# Substitutions in an antibody Fv against TATA-box-binding protein

The target is TATA-box-binding protein: MFTPLSTPGHPMTFLTPATPSSANPGIIPQIVSVVSTANLGCKLDLKKIVRHAKDAQYDPKKFAAVIMRIREPRTTAQIFKSGKMSVLGAKSEEDSKIAARRYARIIQKLGFEVKFSNFKIQSIVGVCDVKFHIRLEGLVLAHKLISSYEPELFPGLIYHMANPRVVVTIFVHGKIVLTGAKMKSEIYEAFDYIYPILKQFKI

The starting Fv, numbered sequentially along each chain: VH: EVQLVESGGGLVQPGGSLRLSCAASGFFIVLSVVHWVRQSPGKGLEWVARIDQIMGERRYADSVKGRFTISADTSKNTAYLQMNSLRAEDTAIYYCSRSLFRGPNRLDYWGQGTLVTVSS VL: DIQMTQSPILLSASVGDRVTITCRASQDIKSKVAWYQQRTNGSPRLLIYSASTLQSGVPSRFSGSRSGTDFTLTISSLQPEDIADYYCQQSKTAPFTFGAGTKVEIK

The two are predicted to dock like this:
Amino acid sequence: MFTPLSTPGHPMTFLTPATPSSANPGIIPQIVSVVSTANLGCKLDLKKIVRHAKDAQYDPKKFAAVIMRIREPRTTAQIFKSGKMSVLGAKSEEDSKIAARRYARIIQKLGFEVKFSNFKIQSIVGVCDVKFHIRLEGLVLAHKLISSYEPELFPGLIYHMANPRVVVTIFVHGKIVLTGAKMKSEIYEAFDYIYPILKQFKI
Amino acid sequence: EVQLVESGGGLVQPGGSLRLSCAASGFFIVLSVVHWVRQSPGKGLEWVARIDQIMGERRYADSVKGRFTISADTSKNTAYLQMNSLRAEDTAIYYCSRSLFRGPNRLDYWGQGTLVTVSS
Amino acid sequence: DIQMTQSPILLSASVGDRVTITCRASQDIKSKVAWYQQRTNGSPRLLIYSASTLQSGVPSRFSGSRSGTDFTLTISSLQPEDIADYYCQQSKTAPFTFGAGTKVEIK
Repeated sequence: MFTPLSTPGHPMTFLTPATPSSANPGIIPQIVSVVSTANLGCKLDLKKIVRHAKDAQYDPKKFAAVIMRIREPRTTAQIFKSGKMSVLGAKSEEDSKIAARRYARIIQKLGFEVKFSNFKIQSIVGVCDVKFHIRLEGLVLAHKLISSYEPELFPGLIYHMANPRVVVTIFVHGKIVLTGAKMKSEIYEAFDYIYPILKQFKI
Repeated sequence: EVQLVESGGGLVQPGGSLRLSCAASGFFIVLSVVHWVRQSPGKGLEWVARIDQIMGERRYADSVKGRFTISADTSKNTAYLQMNSLRAEDTAIYYCSRSLFRGPNRLDYWGQGTLVTVSS
Repeated sequence: DIQMTQSPILLSASVGDRVTITCRASQDIKSKVAWYQQRTNGSPRLLIYSASTLQSGVPSRFSGSRSGTDFTLTISSLQPEDIADYYCQQSKTAPFTFGAGTKVEIK
């Protein structure tokens, strides 16, 4: 997996690590969900919000937040009494931030002293299909320290990539799920890294 | 807190239609497999359908194939069961439930259910 | 379809008793069985999955086991709050069929 570096002038380096092949034939994972959080900077009266806002729901017996939706970007927000907010369902980081700001403005127009801060992408989910079957038993043996495959429990192999820090779930039929990324480039980088490994175990 | 809330049940005539909703809170439905399970006094628990959005897979019990359609909307964090051509034997409490995308197949959270009554 | 034959239908026991409920699968399903508890007017609650793994938050008096296609839910010392209906479910392949249920009551 790893080989020493060979570049002169670098201490401890006499070989470069084996770089995964860029043999990816142009498969690009699809971003299917982005989740972000932000602070509205004030405490909120959730009953007032649901009473006066369009397309808002609040049932404190079921969930401690107002559920609010907008059409553009098409998303859902969970808005808490503390002023914390989560935004779900965006298809990009940019759209998630745009949506978060639009929810903040809606709350501000209801008379709350909103101070939008601490916007953060919490998770990005990507999926793709490599279009071939994968010998998962071989893959897990080759990567024992960072992967697990227990088909009695779950039919997919779970691969814990360190750089980027992404969890890659690999199914025998070639479906790939990438989770835990903080930006979309990490999804693309993780897939480009894993693809030659998957090819090694192509059936 | 993980929660599932069903809605949309009610009284409907045979041959009619209803759409049930399953609103998820505290988790991402895109990272879950959502199931519908129904319960009637004479039949106990009966698994009805499931959807795995990521894998693009839908499965149905034979008793509802061709009449029921399961779907989900990631932006609303909500799953749906469209029920068409309803029959008296479809009368039941309908629960939505989930299993995590990764991990053993088990229904670890259930909603409180919504009653569907099919009668003239 | 895989049938799950659950017995007994009704089980009466005293507080403190060891209680066993059995399910038999109509074909090999490995350990892909879950057990659920349903109290009156409640929703089902997961107790055991993968035949013997205890779900988080479930009291340790509950346990599950497998012998071939025979599966057992055991309550080592029955408590009053364990009055409920209990269901097994095979989780191997759709349709994910349930057993007919076992009503547990205190005599």

Every structure and binding effect described here is a computational prediction, not a measurement.

## 1. VH I54→L + VH G103→S + VL S50→E

In the starting design, our first reference, VH I54 in CDR-H2 rests against target V127 and V177. VH G103 in CDR-H3 grazes target L153 and F154, and VL S50 in CDR-L2 grazes target L153.

The predicted change in binding is a decrease, so the reference stays. The variant cannot be placed reliably on the target, which leaves no contacts to tell us which substitution is responsible.

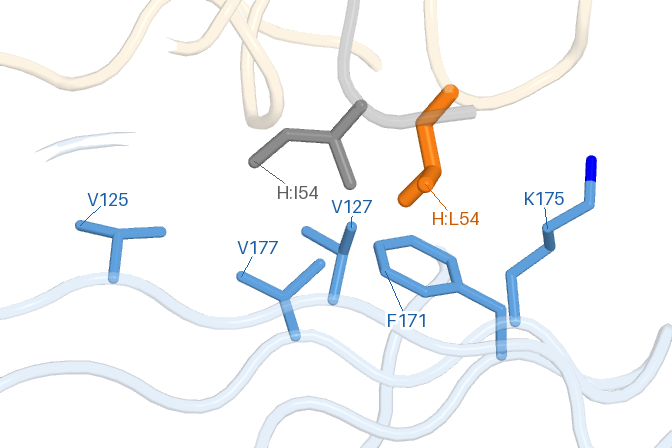
VH I54→L, with the old side chain gray, the new one orange, and target V125, V127, F171, K175 and V177 blue. Dashes in these pictures mark polar contacts in a single prediction; some don't hold up in repeat predictions, and the text doesn't count them.

## 2. VH F28→T

VH F28 in CDR-H1 lays its ring against V35 and L88, both on target strands.

In this model, the substitution appears to leave the Fv far better at binding, and the variant becomes the reference. VH T28 hydrogen-bonds to target S33, while VH L31 gains contact with target T179. A small side chain with both a hydroxyl and a methyl probably suits this partly polar patch, and removing the ring may let the loop settle.

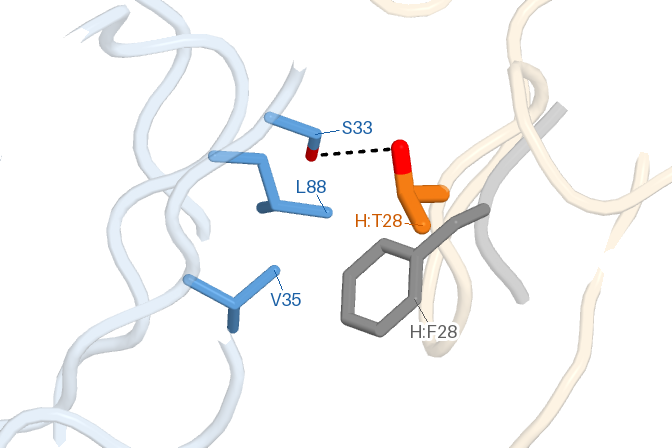
VH F28→T beside target S33, V35 and L88.

## 3. VH L31→F + VH I54→V + VH F101→T

VH L31 in CDR-H1 contacts target V125 and T179. VH I54 now meets target V177 and makes a backbone hydrogen bond to target K175, while VH F101 in CDR-H3 covers target T169 and V177.

In silico, this combination should lower affinity sharply, and it is dropped. No dependable binding arrangement emerges. Enlarging one hydrophobic side chain while shrinking the others may spoil the fit to the strands, though the effects cannot be separated.

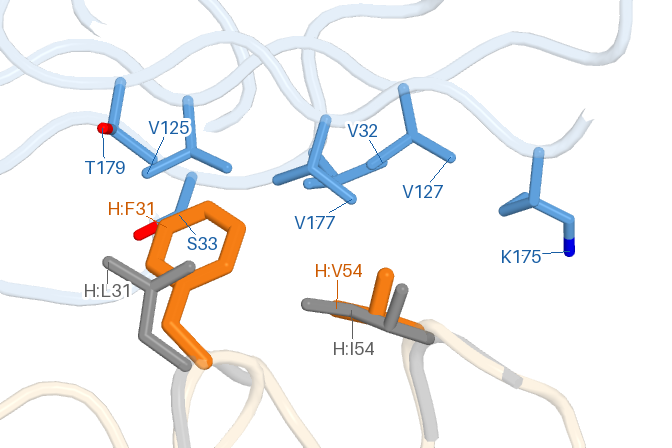
VH L31→F + VH I54→V, overlaid on the reference pose near target V125, V127, K175, V177 and T179.

## 4. VH L31→E + VH N105→K + VL S31→I

VH L31 sits against target V125 and T179, VH N105 in CDR-H3 brushes target L153, and VL S31 in CDR-L1 has no lasting contact.

Basically, these substitutions push predicted binding neither way, so the reference holds. VH E31 still meets target V125, perhaps through its methylene groups, while VH K105 and VL I31 only skim target L153. Target S33 loses its hydrogen bond with VH T28 but gains contact with VH V30.

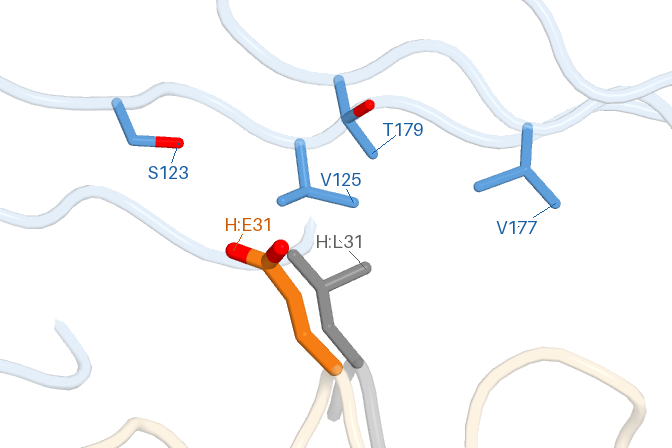
VH L31→E among target S123, V125, V177 and T179.

## 5. VH G103→R + VL K30→S

VH G103 lies at the fringe of target L153 and F154, and VL K30 in CDR-L1 leans on E152 in the same target loop.

With these substitutions, the modelled complex stays about as strong as before, and neither is kept. VH R103 finds no steady partner, and VL S30 hardly reaches target E152. Gains elsewhere, including VH P104 against target F154, may offset this and the lost bond between VH T28 and target S33.

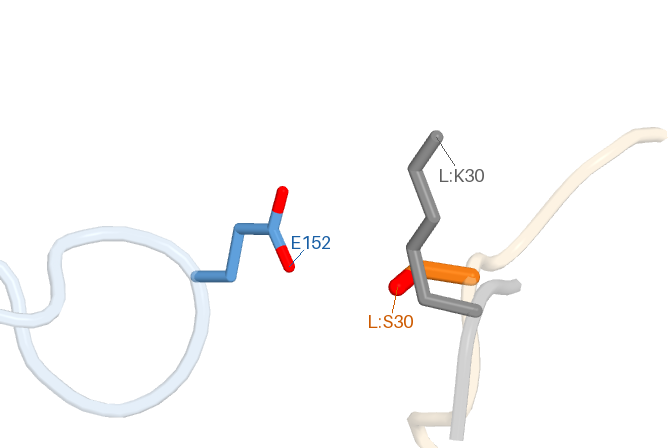
VL K30→S next to target E152.

## 6. VH G26→N + VH R102→I + VH P104→I

The backbone of VH G26 in CDR-H1 hydrogen-bonds to target Q78. In CDR-H3, VH R102 lies along target F154 and I158, and VH P104 meets target L153.

The computed change in binding is a large decrease, and the reference stands. The variant's position is too uncertain to read contacts from. Replacing glycine and proline could reshape both loops, and isoleucine lacks arginine's reach.

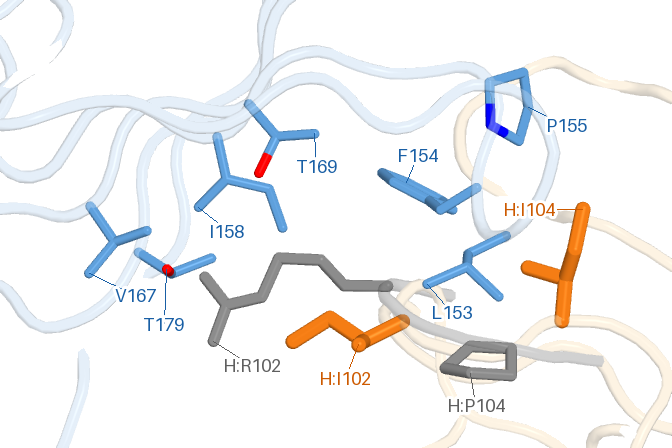
VH R102→I + VH P104→I, overlaid on the reference pose near target L153, F154, I158, T169 and T179.

## 7. VH G26→R

Here VH G26, with its backbone hydrogen bond to the target strand residue Q78, changes alone.

In this model, arginine appears to make the Fv a worse binder, so glycine stays. VH R26 keeps the bond and adds contact with target F80, so the contacts do not explain the loss. Possibly the loop needs a backbone shape that glycine adopts more easily.

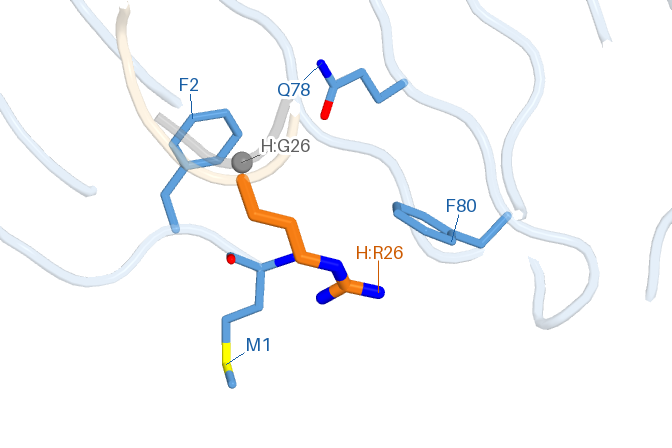
VH G26→R with target M1, F2, Q78 and F80.

## 8. VH I54→L + VL S31→I

VH I54 touches target V177 and bonds through its backbone to target K175. VL S31 has no regular partner.

In silico, the pair should raise affinity, and both substitutions enter the reference. VH L54 preserves those contacts, and VL I31 grazes target L153. VH S75 gains a hydrogen bond to the backbone of target R74, while VH T28 loses its bond to target S33 and VH L31 leaves target T179.

These exchanges offer no clear explanation. Both substitutions appeared earlier in other company without a gain, so a discarded combination need not condemn its members.

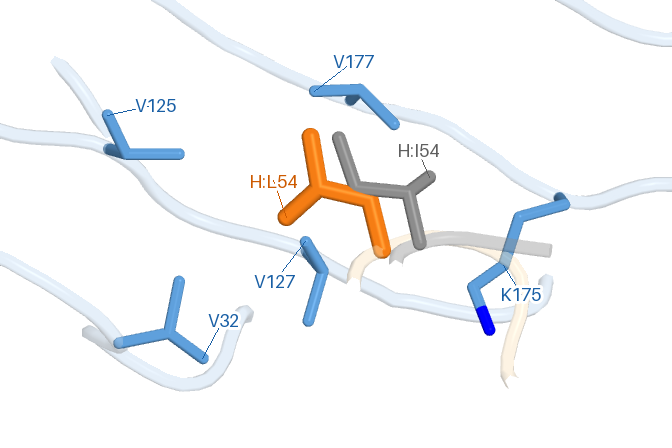
VH I54→L among target V32, V125, V127, K175 and V177.

## 9. VH M55→L + VH G56→D + VL T53→K

VH M55 in CDR-H2 rests on target F171 and K175. Neither its neighbor VH G56 nor VL T53 in CDR-L2 consistently touches the target.

Basically, this set pushes predicted binding upward and becomes the reference. VH L55 retains the packing and makes a backbone hydrogen bond to target K175. VH D56 just reaches that lysine, while VL K53 makes no steady contact. Leucine's fit and aspartate's complementary charge may both help, but neither is tested alone.

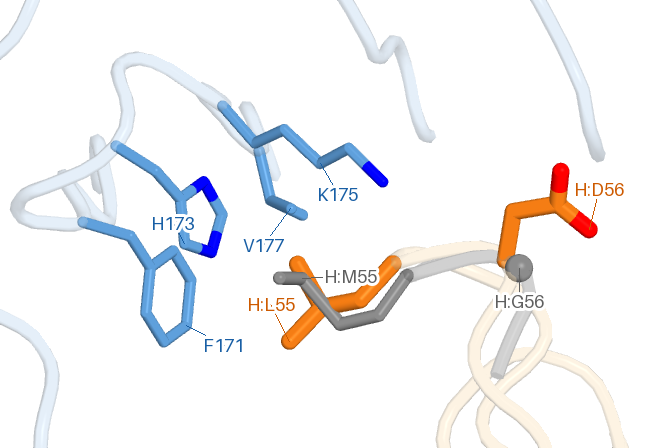
VH M55→L + VH G56→D near target F171, H173, K175 and V177.

## 10. VH F27→V + VH P104→I + VL K32→D

VH F27 in CDR-H1 lightly touches target L88, and VH P104 now only brushes target L153. VL K32 in CDR-L1 lies against target E152.

Owing to these substitutions, the modelled complex weakens greatly, and they are discarded. VH V27 still grazes target L88, but VH I104 has no stable contact and VL D32 scarcely meets target E152. VH R102 also loses its hydrogen bond to target T179. Repulsion between the acids and a disturbed CDR-H3 are both plausible causes.

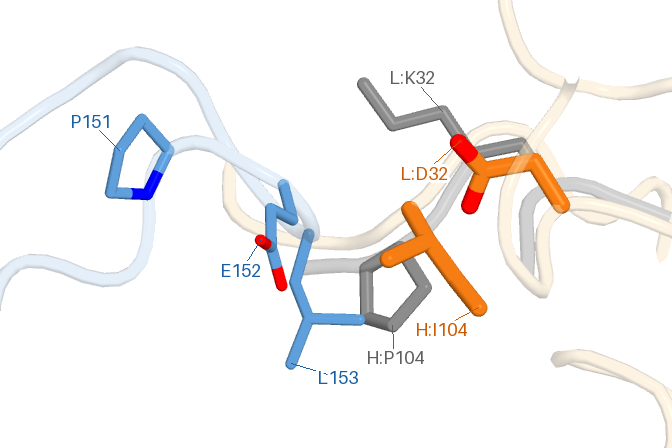
VL K32→D + VH P104→I beside target P151, E152 and L153.

## 11. VH L31→N + VH F101→L

VH L31 contacts target V125, and the ring of VH F101 spans target T169, F171 and V177.

The expected change in binding is a steep decrease, leaving the reference in place. No trustworthy pose is found. Since VH position 31 accepted a polar residue in variant 4, suspicion falls on losing the broad aromatic face at VH 101, although asparagine may contribute.

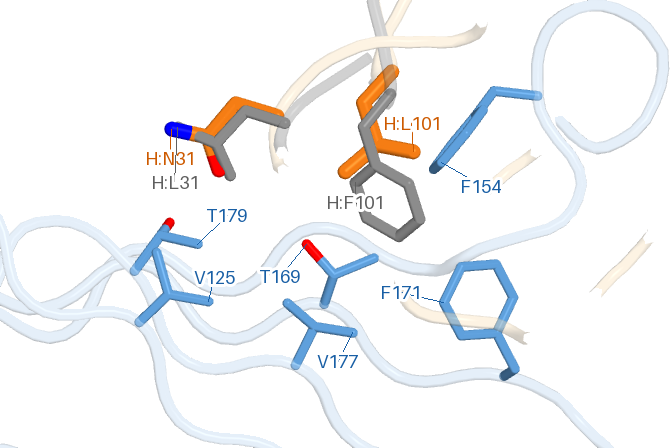
VH L31→N + VH F101→L with target V125, F154, T169, F171, V177 and T179.

## 12. VH F27→M + VH P104→S

Both original residues make only glancing contacts, VH F27 with target L88 and VH P104 with target L153.

In this model, the pair appears to leave the Fv worse at binding, and it is not kept. VH M27 still skims target L88. VH S104 hydrogen-bonds to the backbone of target L153, and VL I31 settles against that residue. However, VH R102 loses its packing against target T169, suggesting a costly shift in CDR-H3.

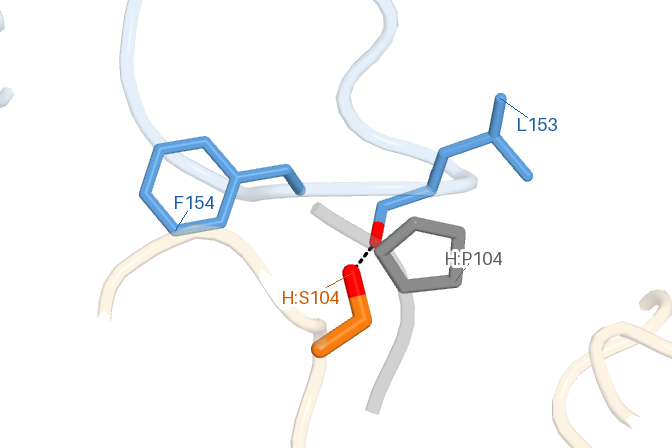
VH P104→S beside target L153 and F154.

## 13. VH F27→L + VH F101→M + VH R102→N

VH F27 grazes target L88, and VH F101 covers target T169, F171 and V177. VH R102 stretches across target F154, I158 and T169 and hydrogen-bonds to target T179.

In silico, these substitutions should lower affinity substantially, so the reference is unchanged. VH L27 remains peripheral, VH M101 keeps only target V177, and VH N102 keeps only target F154 and I158. New hydrogen bonds from VH Q3 to target F63 and from VH A24 to target Q78 apparently cannot make up for CDR-H3's reduced hold on the strands.

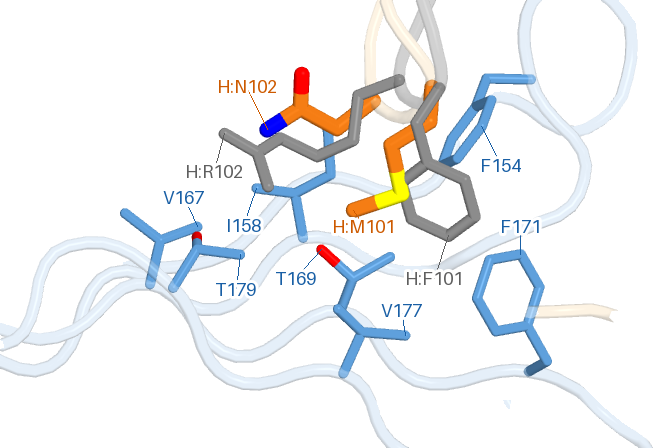
VH R102→N + VH F101→M facing target F154, I158, T169, F171, V177 and T179.

## 14. VH G26→Q + VH F101→D

VH G26 supplies its backbone bond to target Q78, while VH F101 sits over target T169, F171 and V177.

Basically, the pair pushes predicted binding far downward and is set aside. The Fv has no reliable placement. Burying aspartate against a largely nonpolar patch is probably expensive, and variant 7 suggests that replacing the glycine may add to the cost.

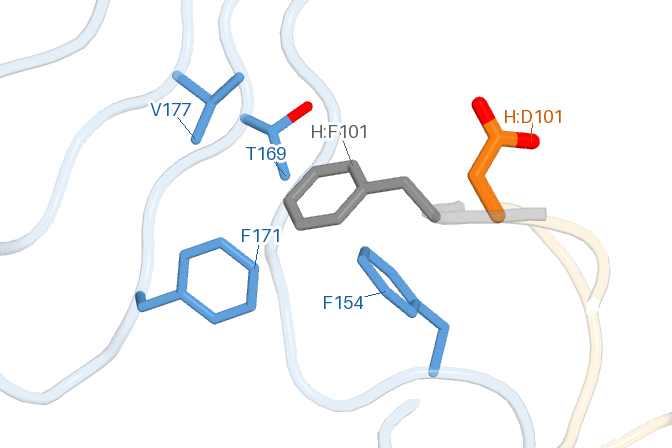
VH F101→D, overlaid on the reference pose near target F154, T169, F171 and V177.

## 15. VH P104→S

VH P104, in slight contact with target L153, now changes by itself.

Owing to this substitution, the complex is predicted to weaken greatly, so proline stays. VH S104 has no persistent contact. VH R102 loses its packing with target T169 and its bond to target T179, and framework residue VH N77 leaves target L88.

Proline's rigid ring probably holds CDR-H3 in a shape that positions the arginine. The contacts do not settle why the loss is milder alongside VH F27→M in variant 12.

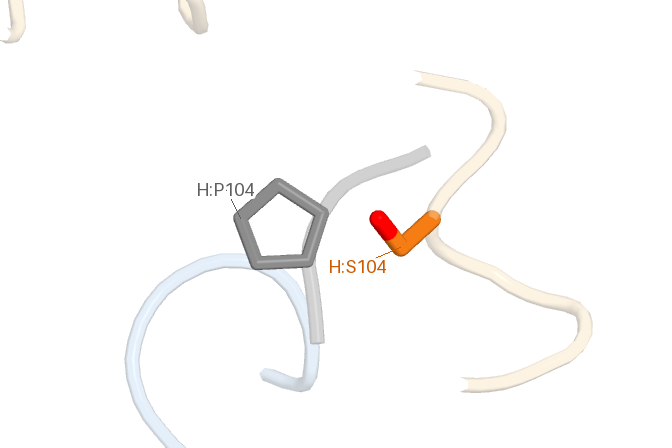
VH P104→S, with the reference overlaid on the variant's pose and no target residue near enough to draw.

## 16. VH L54→N

In the current reference, VH L54 nestles against target V127 and V177.

The predicted change in binding is a decrease, and leucine is retained. VH N54 touches the same valines, while VH N77 loses contact with target L88. Asparagine resembles leucine in size, so polarity is the likely problem: its amide gives up water beside side chains that cannot hydrogen-bond to it.

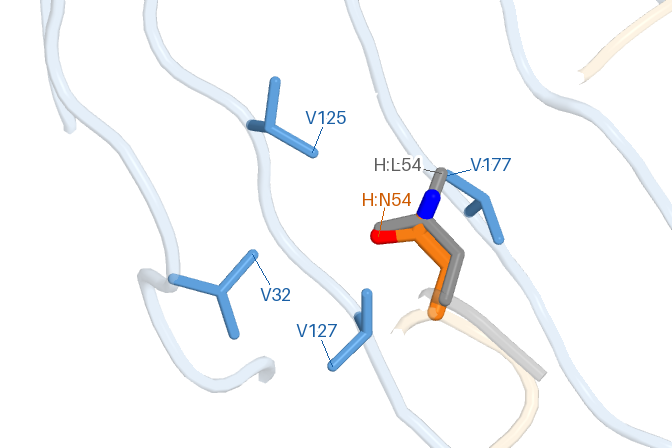
VH L54→N among target V32, V125, V127 and V177.

## 17. VH L31→I + VH L55→F

VH L31 meets target V125. VH L55 rests against target F171 and K175, with a backbone hydrogen bond to the lysine.

In this model, the pair appears to leave the Fv far worse at binding, and the reference stands. VH I31 keeps its contact, while VH F55 adds target V177 but loses the backbone bond. In the framework, VH T74 gains a hydrogen bond to target K91 and VH N77 leaves target L88. The bulkier ring may displace the Fv, though isoleucine's branching could also matter.

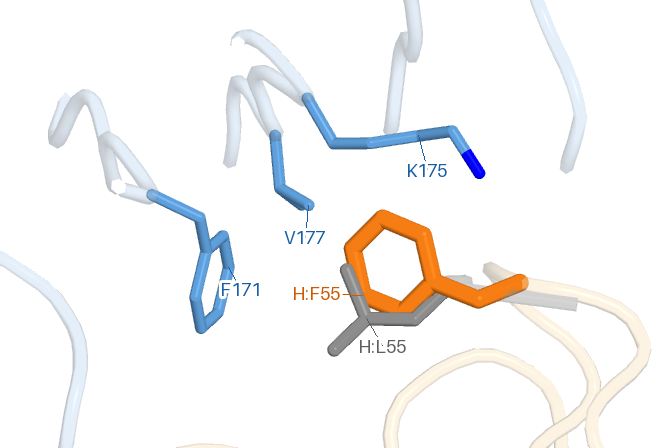
VH L55→F against target F171, K175 and V177.

## The final design and what the target wants

Variant 9 is the best design, with far better predicted binding than the start. It carries VH F28→T + VH I54→L + VH M55→L + VH G56→D + VL S31→I + VL T53→K.

Its sequence is: VH: EVQLVESGGGLVQPGGSLRLSCAASGFTIVLSVVHWVRQSPGKGLEWVARIDQLLDERRYADSVKGRFTISADTSKNTAYLQMNSLRAEDTAIYYCSRSLFRGPNRLDYWGQGTLVTVSS VL: DIQMTQSPILLSASVGDRVTITCRASQDIKIKVAWYQQRTNGSPRLLIYSASKLQSGVPSRFSGSRSGTDFTLTISSLQPEDIADYYCQQSKTAPFTFGAGTKVEIK

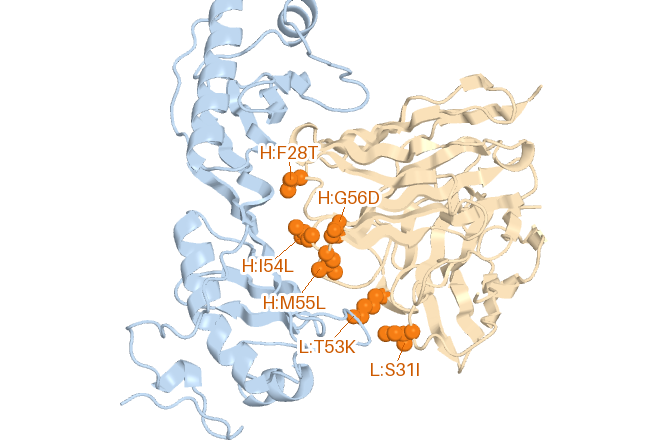
The final complex, with the target pale blue, the Fv pale orange, and side chains that differ from the start as orange spheres.

The predictions favor well-fitted hydrophobic side chains on the target's strands: leucine at VH 54 against target V127 and V177, leucine at VH 55 against target F171 and K175, and phenylalanine at VH 101 across target T169, F171 and V177. At VH 28, they strongly prefer threonine to phenylalanine. It ends up against target V35 without its earlier hydrogen bond, so compactness may be its main asset. VH L31 covers target V125, although one combination tolerates glutamate there.

The predictions also favor keeping the long VH R102, which reaches target T179, along with VH G26 and VH P104, which probably shape their loops. VL K32 near target E152 and VH D56 near target K175 offer complementary charges. The framework contributes too, with VH Q3 at target K62 and F63, VH D73 and S75 at target R74, and VH N77 at target L88.

The changes to avoid, as modelled, are a polar amide at VH 54, arginine at VH 26 and loss of the proline at VH 104. Smaller residues at VH 101 or 102, a ring at VH 55 and an acid at VL 32 also look unfavorable, though that evidence comes only from combined substitutions.